Nanobody mutations against a YjcQ family protein from Priestia megaterium

Target sequence: MTELNTKDKVLLEIYKEYQKDVPDMKNNINAKNIDVDLDEYKSAMEKHDNEGNIRNVTFTRGGQGNKILLVHTDNLMITERGIDYVKENLL

Starting nanobody, numbered sequentially rather than by an antibody scheme: QVQLQESGGGSVQPGGSLTLSCAASGYTVSKNNMGWFRQAPGKENEGVAAIAAVNGLTTYADSVKGRFTISRDNAKDTVYLRMNSLKPEDTAIYYCASIFVRPGSIKVFYYWGQGTQVTVSS

Co-folded model of the target and the binder:
């Protein structure tokens, strides 16, 4: 079985959380729980947001280069586009 | 209401160290993300370091990585910024902030402290 890259792993974990009876994106979607590198997690979340696979994610940025300090998942949703991608490619 | 009080600022020579403290009242520091921000003259406010509420994970702007350390003491409701190897470029007003998103909102909210001046000059 081919190991998922971080970007796909992150979206798959968001999909799994979405499928729960009582999703808790704020507490469950983070680099530690997904078991991925923090900088790669931040990049993956930004890319999924830009590509329309997720919505309602926000960021706190800092320093020169506009680096992401925090990813706010309080109201995070996976979109129909994101769900379709997961169902077609990651299940 | 939430109040954040910074302390520990001052003047120091290049290469020196300072530790900033941010005492919270009316607030449990572990409930929200906490961060340190700075504003140098003529520059925009920039985030320097943050500590996540959920898992305590710390993150840093590239310009301070390896030199600054954010930490929290939940028993004292206090967040710290230990600053080592200070450079003139670190001269700024440093602000502590509590960082959160309200239910049903995508907007990031900040409760700011008053700020503490750090000056690094030869």
């Amino acid at each position: 079985m081919t190991e998922l890259n971080t970007k796909d792993k992150v979206l798959l974990e968001i999909y799994k959380e979405y499928q729960k009876d009582v999703p808790d994106m704020k507490n469950n979607i983070n680099a530690k729980n997904i078991d991925v590198d923090l900088d790669e997690y931040k990049s993956a979340m930004e890319k999924h947001d830009n590509e329309g696979n997720i919505r309602n994610v926000t960021f706190t940025r800092g320093g020169q280069g506009n680096k992401i300090l925090l990813v706010h998942t309080d109201n995070l949703m996976i979109t129909e586009r994101g769900i379709d991608y997961v169902k077609e490619n990651l299940l | 209401q939430v109040q954040l009080q910074e302390s520990g600022g001052g003047s120091v020579q290049p290469g020196g160290s300072l530790t900033l403290s941010c005492a919270a009242s009316g607030y449990t520091v572990s409930k929200n993300n906490m961060g340190w921000f700075r504003q140098a003259p003529g520059k925009e406010n920039e985030g320097v370091a943050a500590i996540a509420a959920v898992n305590g994970l710390t993150t840093y702007a590239d310009s301070v990585k390896g030199r600054f350390t954010i930490s929290r003491d939940n028993a004292k409701d206090t967040v710290y910024l230990r600053m080592n190897s200070l450079k003139p470029e670190d001269t700024a007003i440093y602000y502590c902030a509590s960082i959160f998103v309200r239910p049903g909102s995508i907007k990031v909210f900040y409760y700011w402290g008053q700020g503490t001046q750090v000056t690094v000059s030869s």

All structures and binding effects here are computed predictions, not experimental findings.

1. Is V108L an upgrade on the starting design, the initial reference? Result: Yes, a predicted upgrade, and it becomes the reference. In CDR3, Val108 packs against target His72, while the longer leucine also reaches target Thr58, probably filling that strand surface better. Elsewhere, binder Asn33 and Thr59 gain hydrogen bonds and Asn55 meets target Lys32, although binder Phe37 and Tyr110 lose contact with target Thr60.

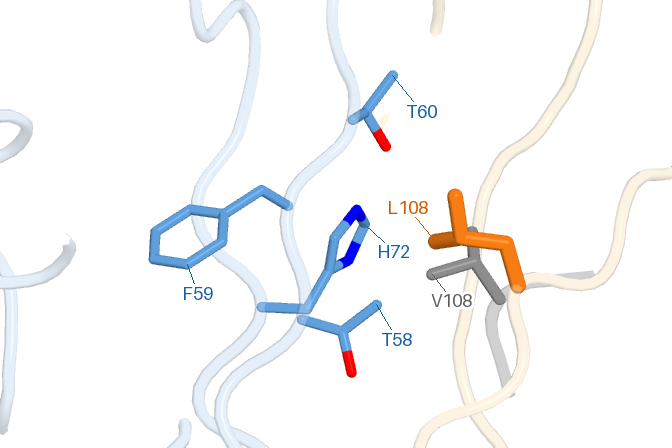
V108L beside target Thr58, Thr60 and His72, with the old side chain gray, the new one orange and target residues blue. Throughout, dashed lines are the polar contacts of just the one model drawn; only those that persist from model to model count as bonds in the text.

2. Would a design with F100L and P103F outcompete the reference? Result: No, it is predicted to lose badly. The model cannot place it reliably on the target. In the reference, CDR3 residues Phe100 and Pro103 only graze target His72 and Asn75, respectively, so their value may lie in shaping the loop.

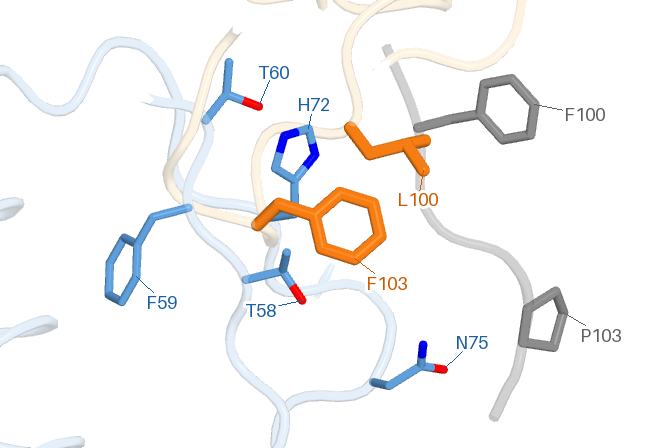
F100L and P103F laid onto the reference pose, near target His72 and Asn75.

3. Does a design with T59V and P103T gain or lose affinity? Result: It loses a great deal of predicted affinity, and its placement is uncertain. Thr59, in CDR2, hydrogen-bonds to target Lys42 and the backbone of target Leu69. Valine lacks threonine's hydroxyl, but the loss of the binder's rigid Pro103 could equally be responsible.

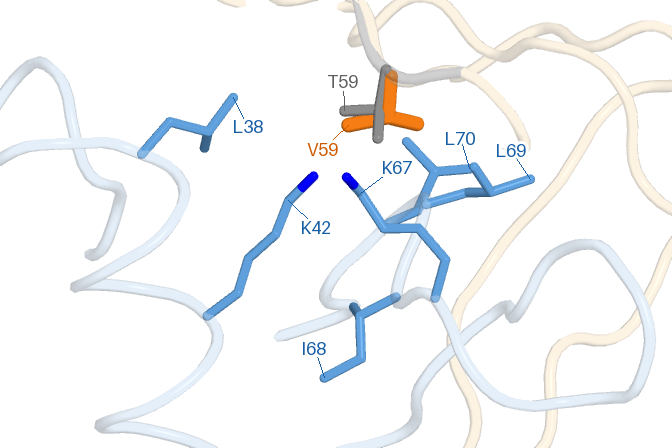
T59V laid onto the reference pose, near target Lys42, Lys67 and Leu69.

4. If the budget covers only improved binders, does N33P with V54I qualify? Result: It doesn't; predicted binding drops sharply, with no dependable binding mode. Asn33, in CDR1, rests against target Leu70 and hydrogen-bonds to target His72, a bond proline's side chain cannot make. Val54, in CDR2, only brushes the target, making Asn33 the likelier, though unproven, explanation.

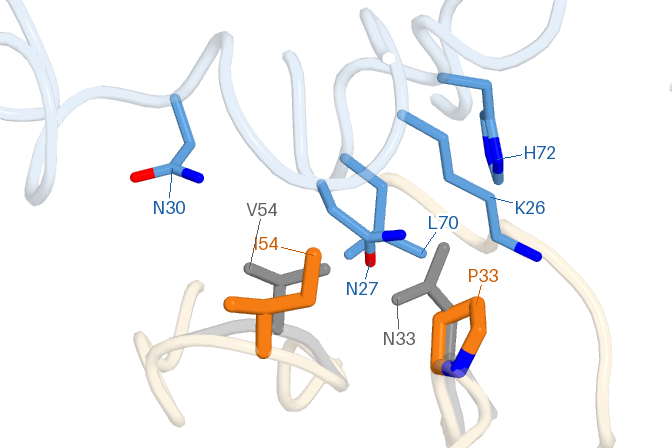
N33P and V54I laid onto the reference pose, near target Asn27, Leu70 and His72.

5. Is V101S with L108Q an upgrade? Result: No, a large predicted downgrade, with no trustworthy arrangement of the complex. Both original CDR3 side chains cover target Thr58 and His72, and Val101 also reaches target Asp74. Making both polar probably weakens this shared nonpolar packing.

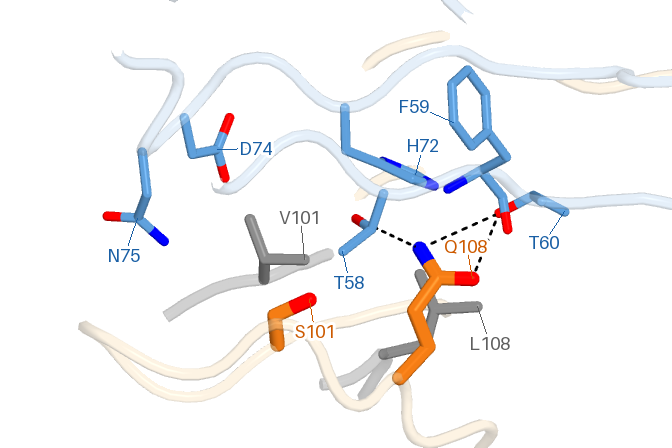
V101S and L108Q near target Thr58, His72 and Asp74.

6. Would V54I with F100W outcompete the reference? Result: No, it is expected to lose by a wide margin, and the model cannot settle its position. Binder Val54 skims target Lys26, Asn27 and Asn30, while binder Phe100 skims target His72. Both mutations add bulk, but these faint contacts do not explain the loss.

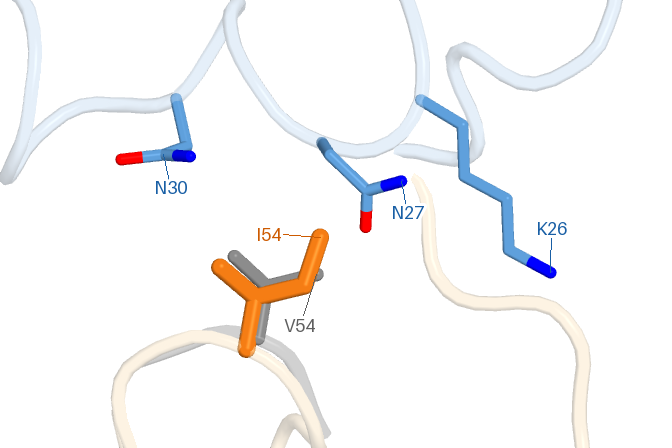
V54I laid onto the reference pose, near target Lys26, Asn27 and Asn30.

7. Does N55W with F100H gain or lose affinity? Result: It loses heavily in predicted affinity and has no reliable docking. Asn55, in CDR2, lies against target Lys32, and tryptophan is much larger. However, this is another setback involving binder Phe100, which suggests that the phenylalanine supports CDR3.

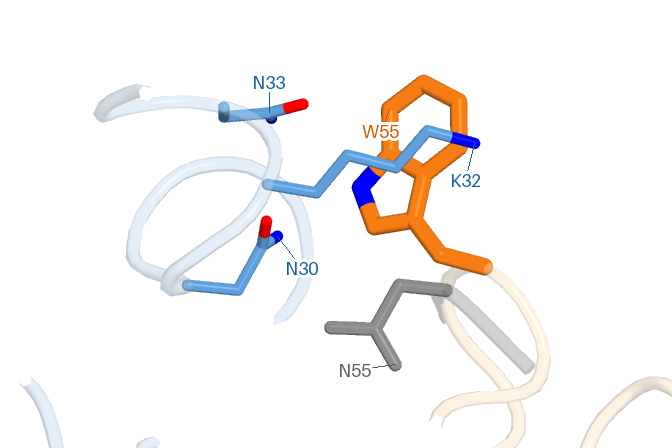
N55W laid onto the reference pose, near target Asn30, Lys32 and Asn33.

8. On a budget for improvements only, does I106L with L108G qualify? Result: It doesn't; modelled binding falls steeply, and the placement is doubtful. Ile106, in CDR3, touches target Asn56 and hydrogen-bonds through its backbone to target Thr58. Leucine is a modest change there, so the likelier cause is glycine removing the side chain that covers target Thr58 and His72.

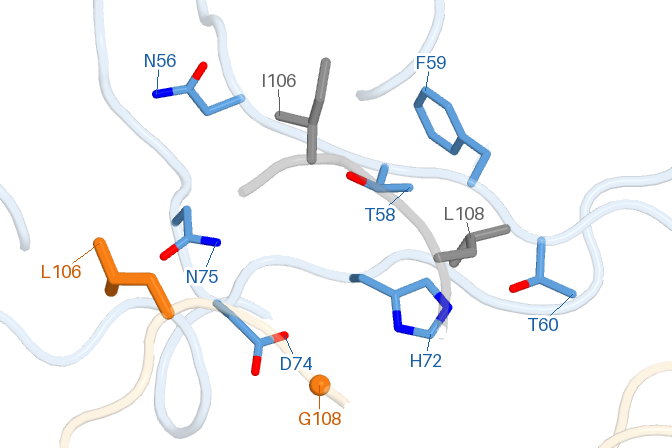
I106L and L108G laid onto the reference pose, near target Asn56, Thr58 and His72.

9. Is T59N with I106T an upgrade? Result: Yes, a predicted upgrade, and both mutations enter the reference. Binder Asn59 keeps the hydrogen bonds to target Lys42 and the Leu69 backbone, and now packs against Lys42 rather than Lys67. Binder Thr106 preserves isoleucine's contacts, while binder Ala50 gains contact with target Leu69. The amide may fit this polar site better, but neither mutation is tested alone.

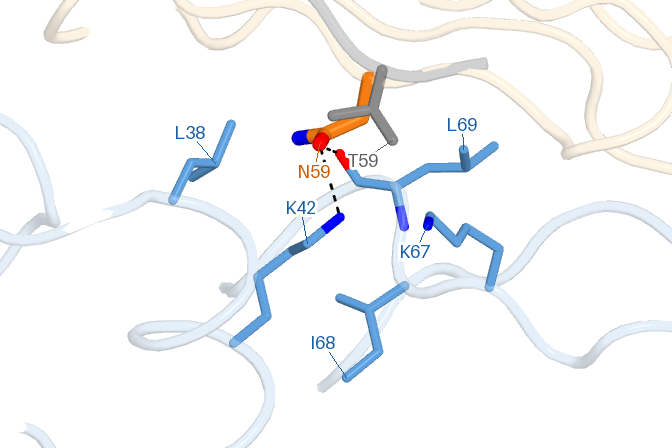
T59N near target Lys42, Lys67 and Leu69.

10. Would N55D with F109Q outcompete the reference? Result: Yes, it is predicted to win, and it becomes the reference. Binder Asp55 keeps the contact with target Lys32 and adds target Asn30. A negative charge may suit the nearby lysine, although no salt bridge appears. CDR3 position 109 has no consistent target contact before or after, but could contribute indirectly.

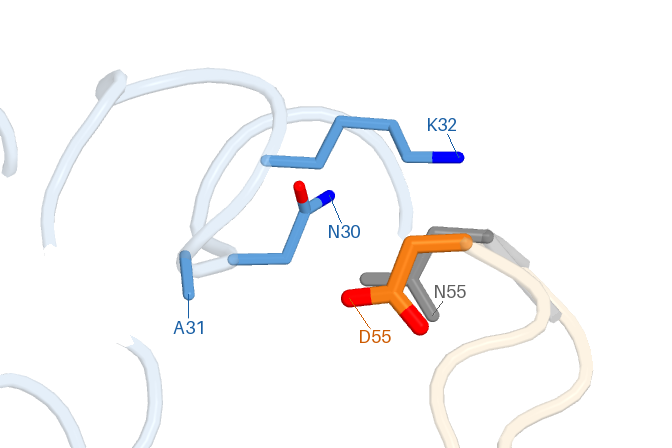
N55D beside target Asn30, Ala31 and Lys32.

11. Does R102L gain or lose affinity? Result: Neither; predicted affinity is about the same, so the reference stays. This CDR3 residue hydrogen-bonds to target Asn75 through its backbone, and leucine does likewise. The arginine's charge appears dispensable.

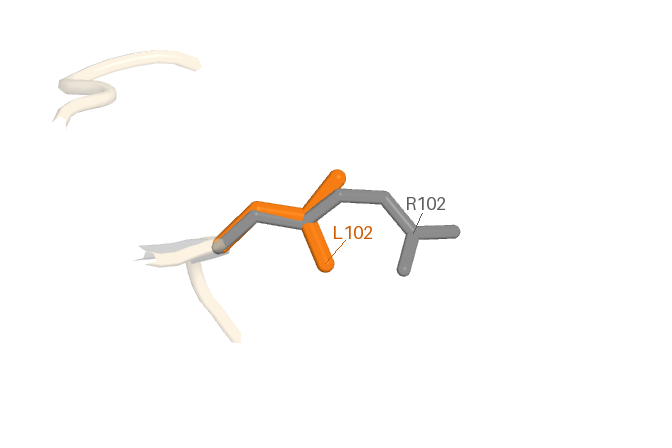
R102L, with no target residue close enough to be drawn.

12. With funds only for better binders, does I51Y with I99E qualify? Result: It doesn't; predicted binding is far weaker. CDR2 position 51 only grazes target Leu70 either way. In CDR3, Ile99 packs against target Leu70 and His72, whereas glutamate meets Leu70 and Thr60, and binder Asn33 loses its hydrogen bond to His72. A charge against leucine is probably costly, though the bulky tyrosine may also matter.

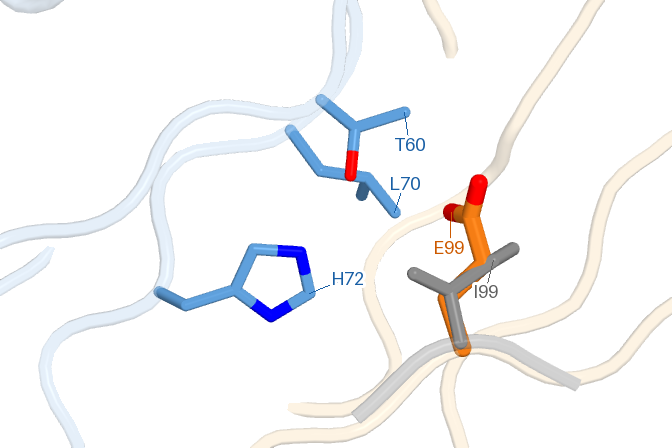
I99E near target Thr60, Leu70 and His72.

13. Is N33K with T106V an upgrade? Result: No, a large predicted downgrade. Binder Lys33 retains the hydrogen bond to target His72 and adds a salt bridge to target Asp74, while Val106 keeps threonine's contacts. However, binder Val101 loses contact with target Thr58 and Asp74. The long lysine may displace packing that is worth more than the salt bridge.

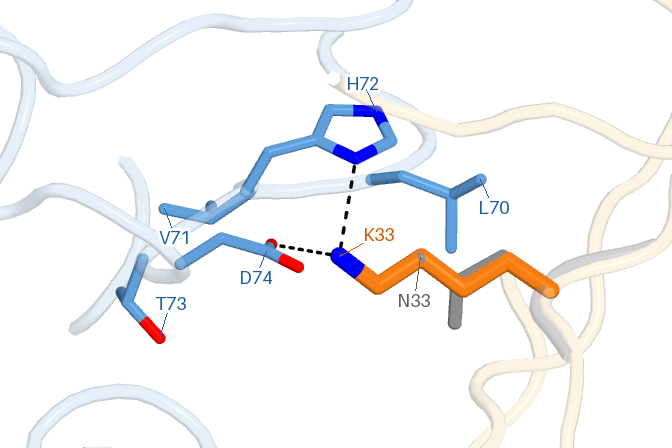
N33K near target Leu70, His72 and Asp74.

14. Would R102N with G104A outcompete the reference? Result: No, it is predicted to lose. Binder positions 102, 104 and 105 all lose their backbone hydrogen bonds to target Asn75, and binder Val101 and Thr106 lose some packing. Since position 102 tolerates leucine, the likelier cause is replacing Gly104, which may allow a turn that alanine resists.

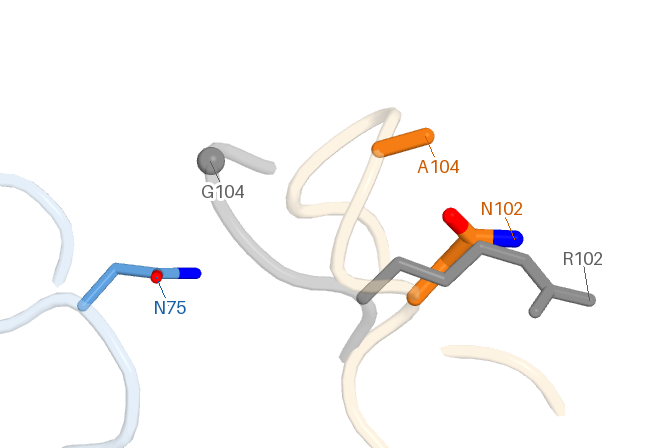
R102N and G104A near target Asn75.

15. Does D55F with N59T gain or lose affinity? Result: Neither; predicted affinity is essentially unchanged, and the reference stands. Binder Phe55 keeps the contacts with target Asn30 and Lys32 and also reaches the target's Asn33, while binder Thr59 reproduces asparagine's contacts. Neither aspartate's charge nor asparagine's amide seems essential, although opposing effects could cancel.

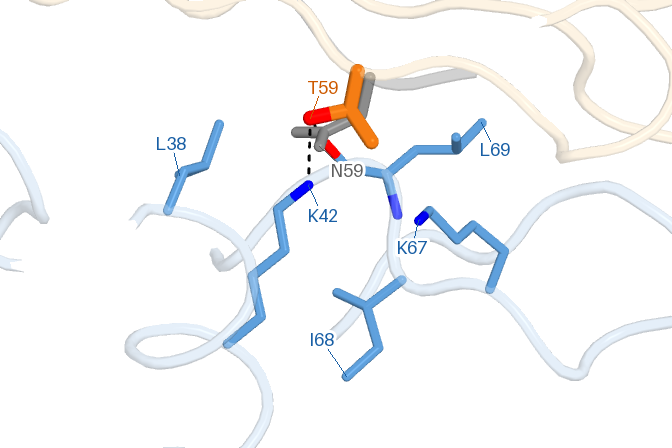
N59T near target Lys42, Lys67 and Leu69.

16. If only improvements are affordable, does V101A with S105R qualify? Result: It doesn't; predicted binding goes down. Binder Ala101 still touches target Asp74 but no longer reaches Thr58 or His72, and binder Thr106 loses its backbone bond to Thr58. Binder Arg105 keeps serine's backbone bond to target Asn75, so the shortened side chain at 101 is the more plausible cause.

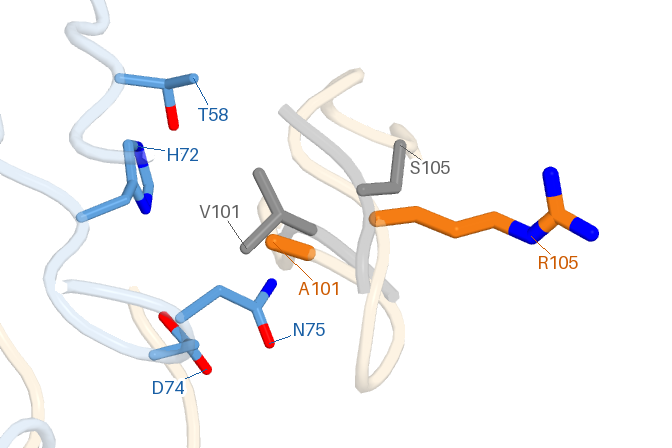
V101A and S105R near target Thr58, His72, Asp74 and Asn75.

17. Is N33V with P103V an upgrade? Result: No, a large predicted downgrade. Binder Val33 packs against target Leu70 and His72 but cannot supply asparagine's hydrogen bond, and binder Ala50, Asn59 and Ile99 each lose some packing. Binder position 103 still only grazes target Asn75. The missing bond, a less constrained CDR3, or both could account for the loss.

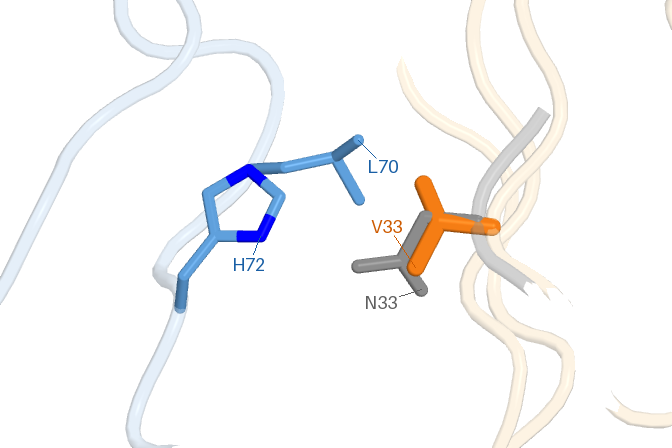
N33V beside target Leu70 and His72.

The best design is number 10, carrying N55D, T59N, I106T, V108L and F109Q. It is predicted to bind far better than the start, and its interface is modelled with confidence.

Final sequence: QVQLQESGGGSVQPGGSLTLSCAASGYTVSKNNMGWFRQAPGKENEGVAAIAAVDGLTNYADSVKGRFTISRDNAKDTVYLRMNSLKPEDTAIYYCASIFVRPGSTKLQYYWGQGTQVTVSS

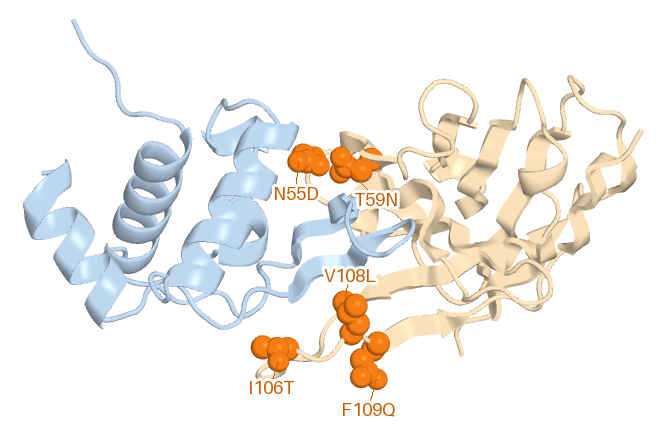
The final complex, with the target pale blue, the binder pale orange and the mutated side chains as orange spheres.

The predictions favor nonpolar cover over target Thr58, Leu70 and His72, supplied by binder Ile99, Val101 and Leu108. Leucine at 108 is the only improvement isolated by a single mutation. Beside this patch, they favor binder Asn33 hydrogen-bonding to target His72, and asparagine or threonine at binder position 59 bonding to target Lys42 and the Leu69 backbone. The framework adds a salt bridge from Asp62 to target Lys67 and a backbone bond from Gly47 to target Gly63, neither probed by mutation.

CDR3 also appears to need a shape that presents the backbone of residues 102, 104 and 105 to target Asn75, and that of 106 to target Thr58. Binder positions 55, 102 and 106 accept more than one kind of side chain. The predictions argue against shrinking the nonpolar cover, making it polar or charged, or replacing binder Asn33, Phe100, Pro103 or Gly104, although all these warnings rest on paired mutations.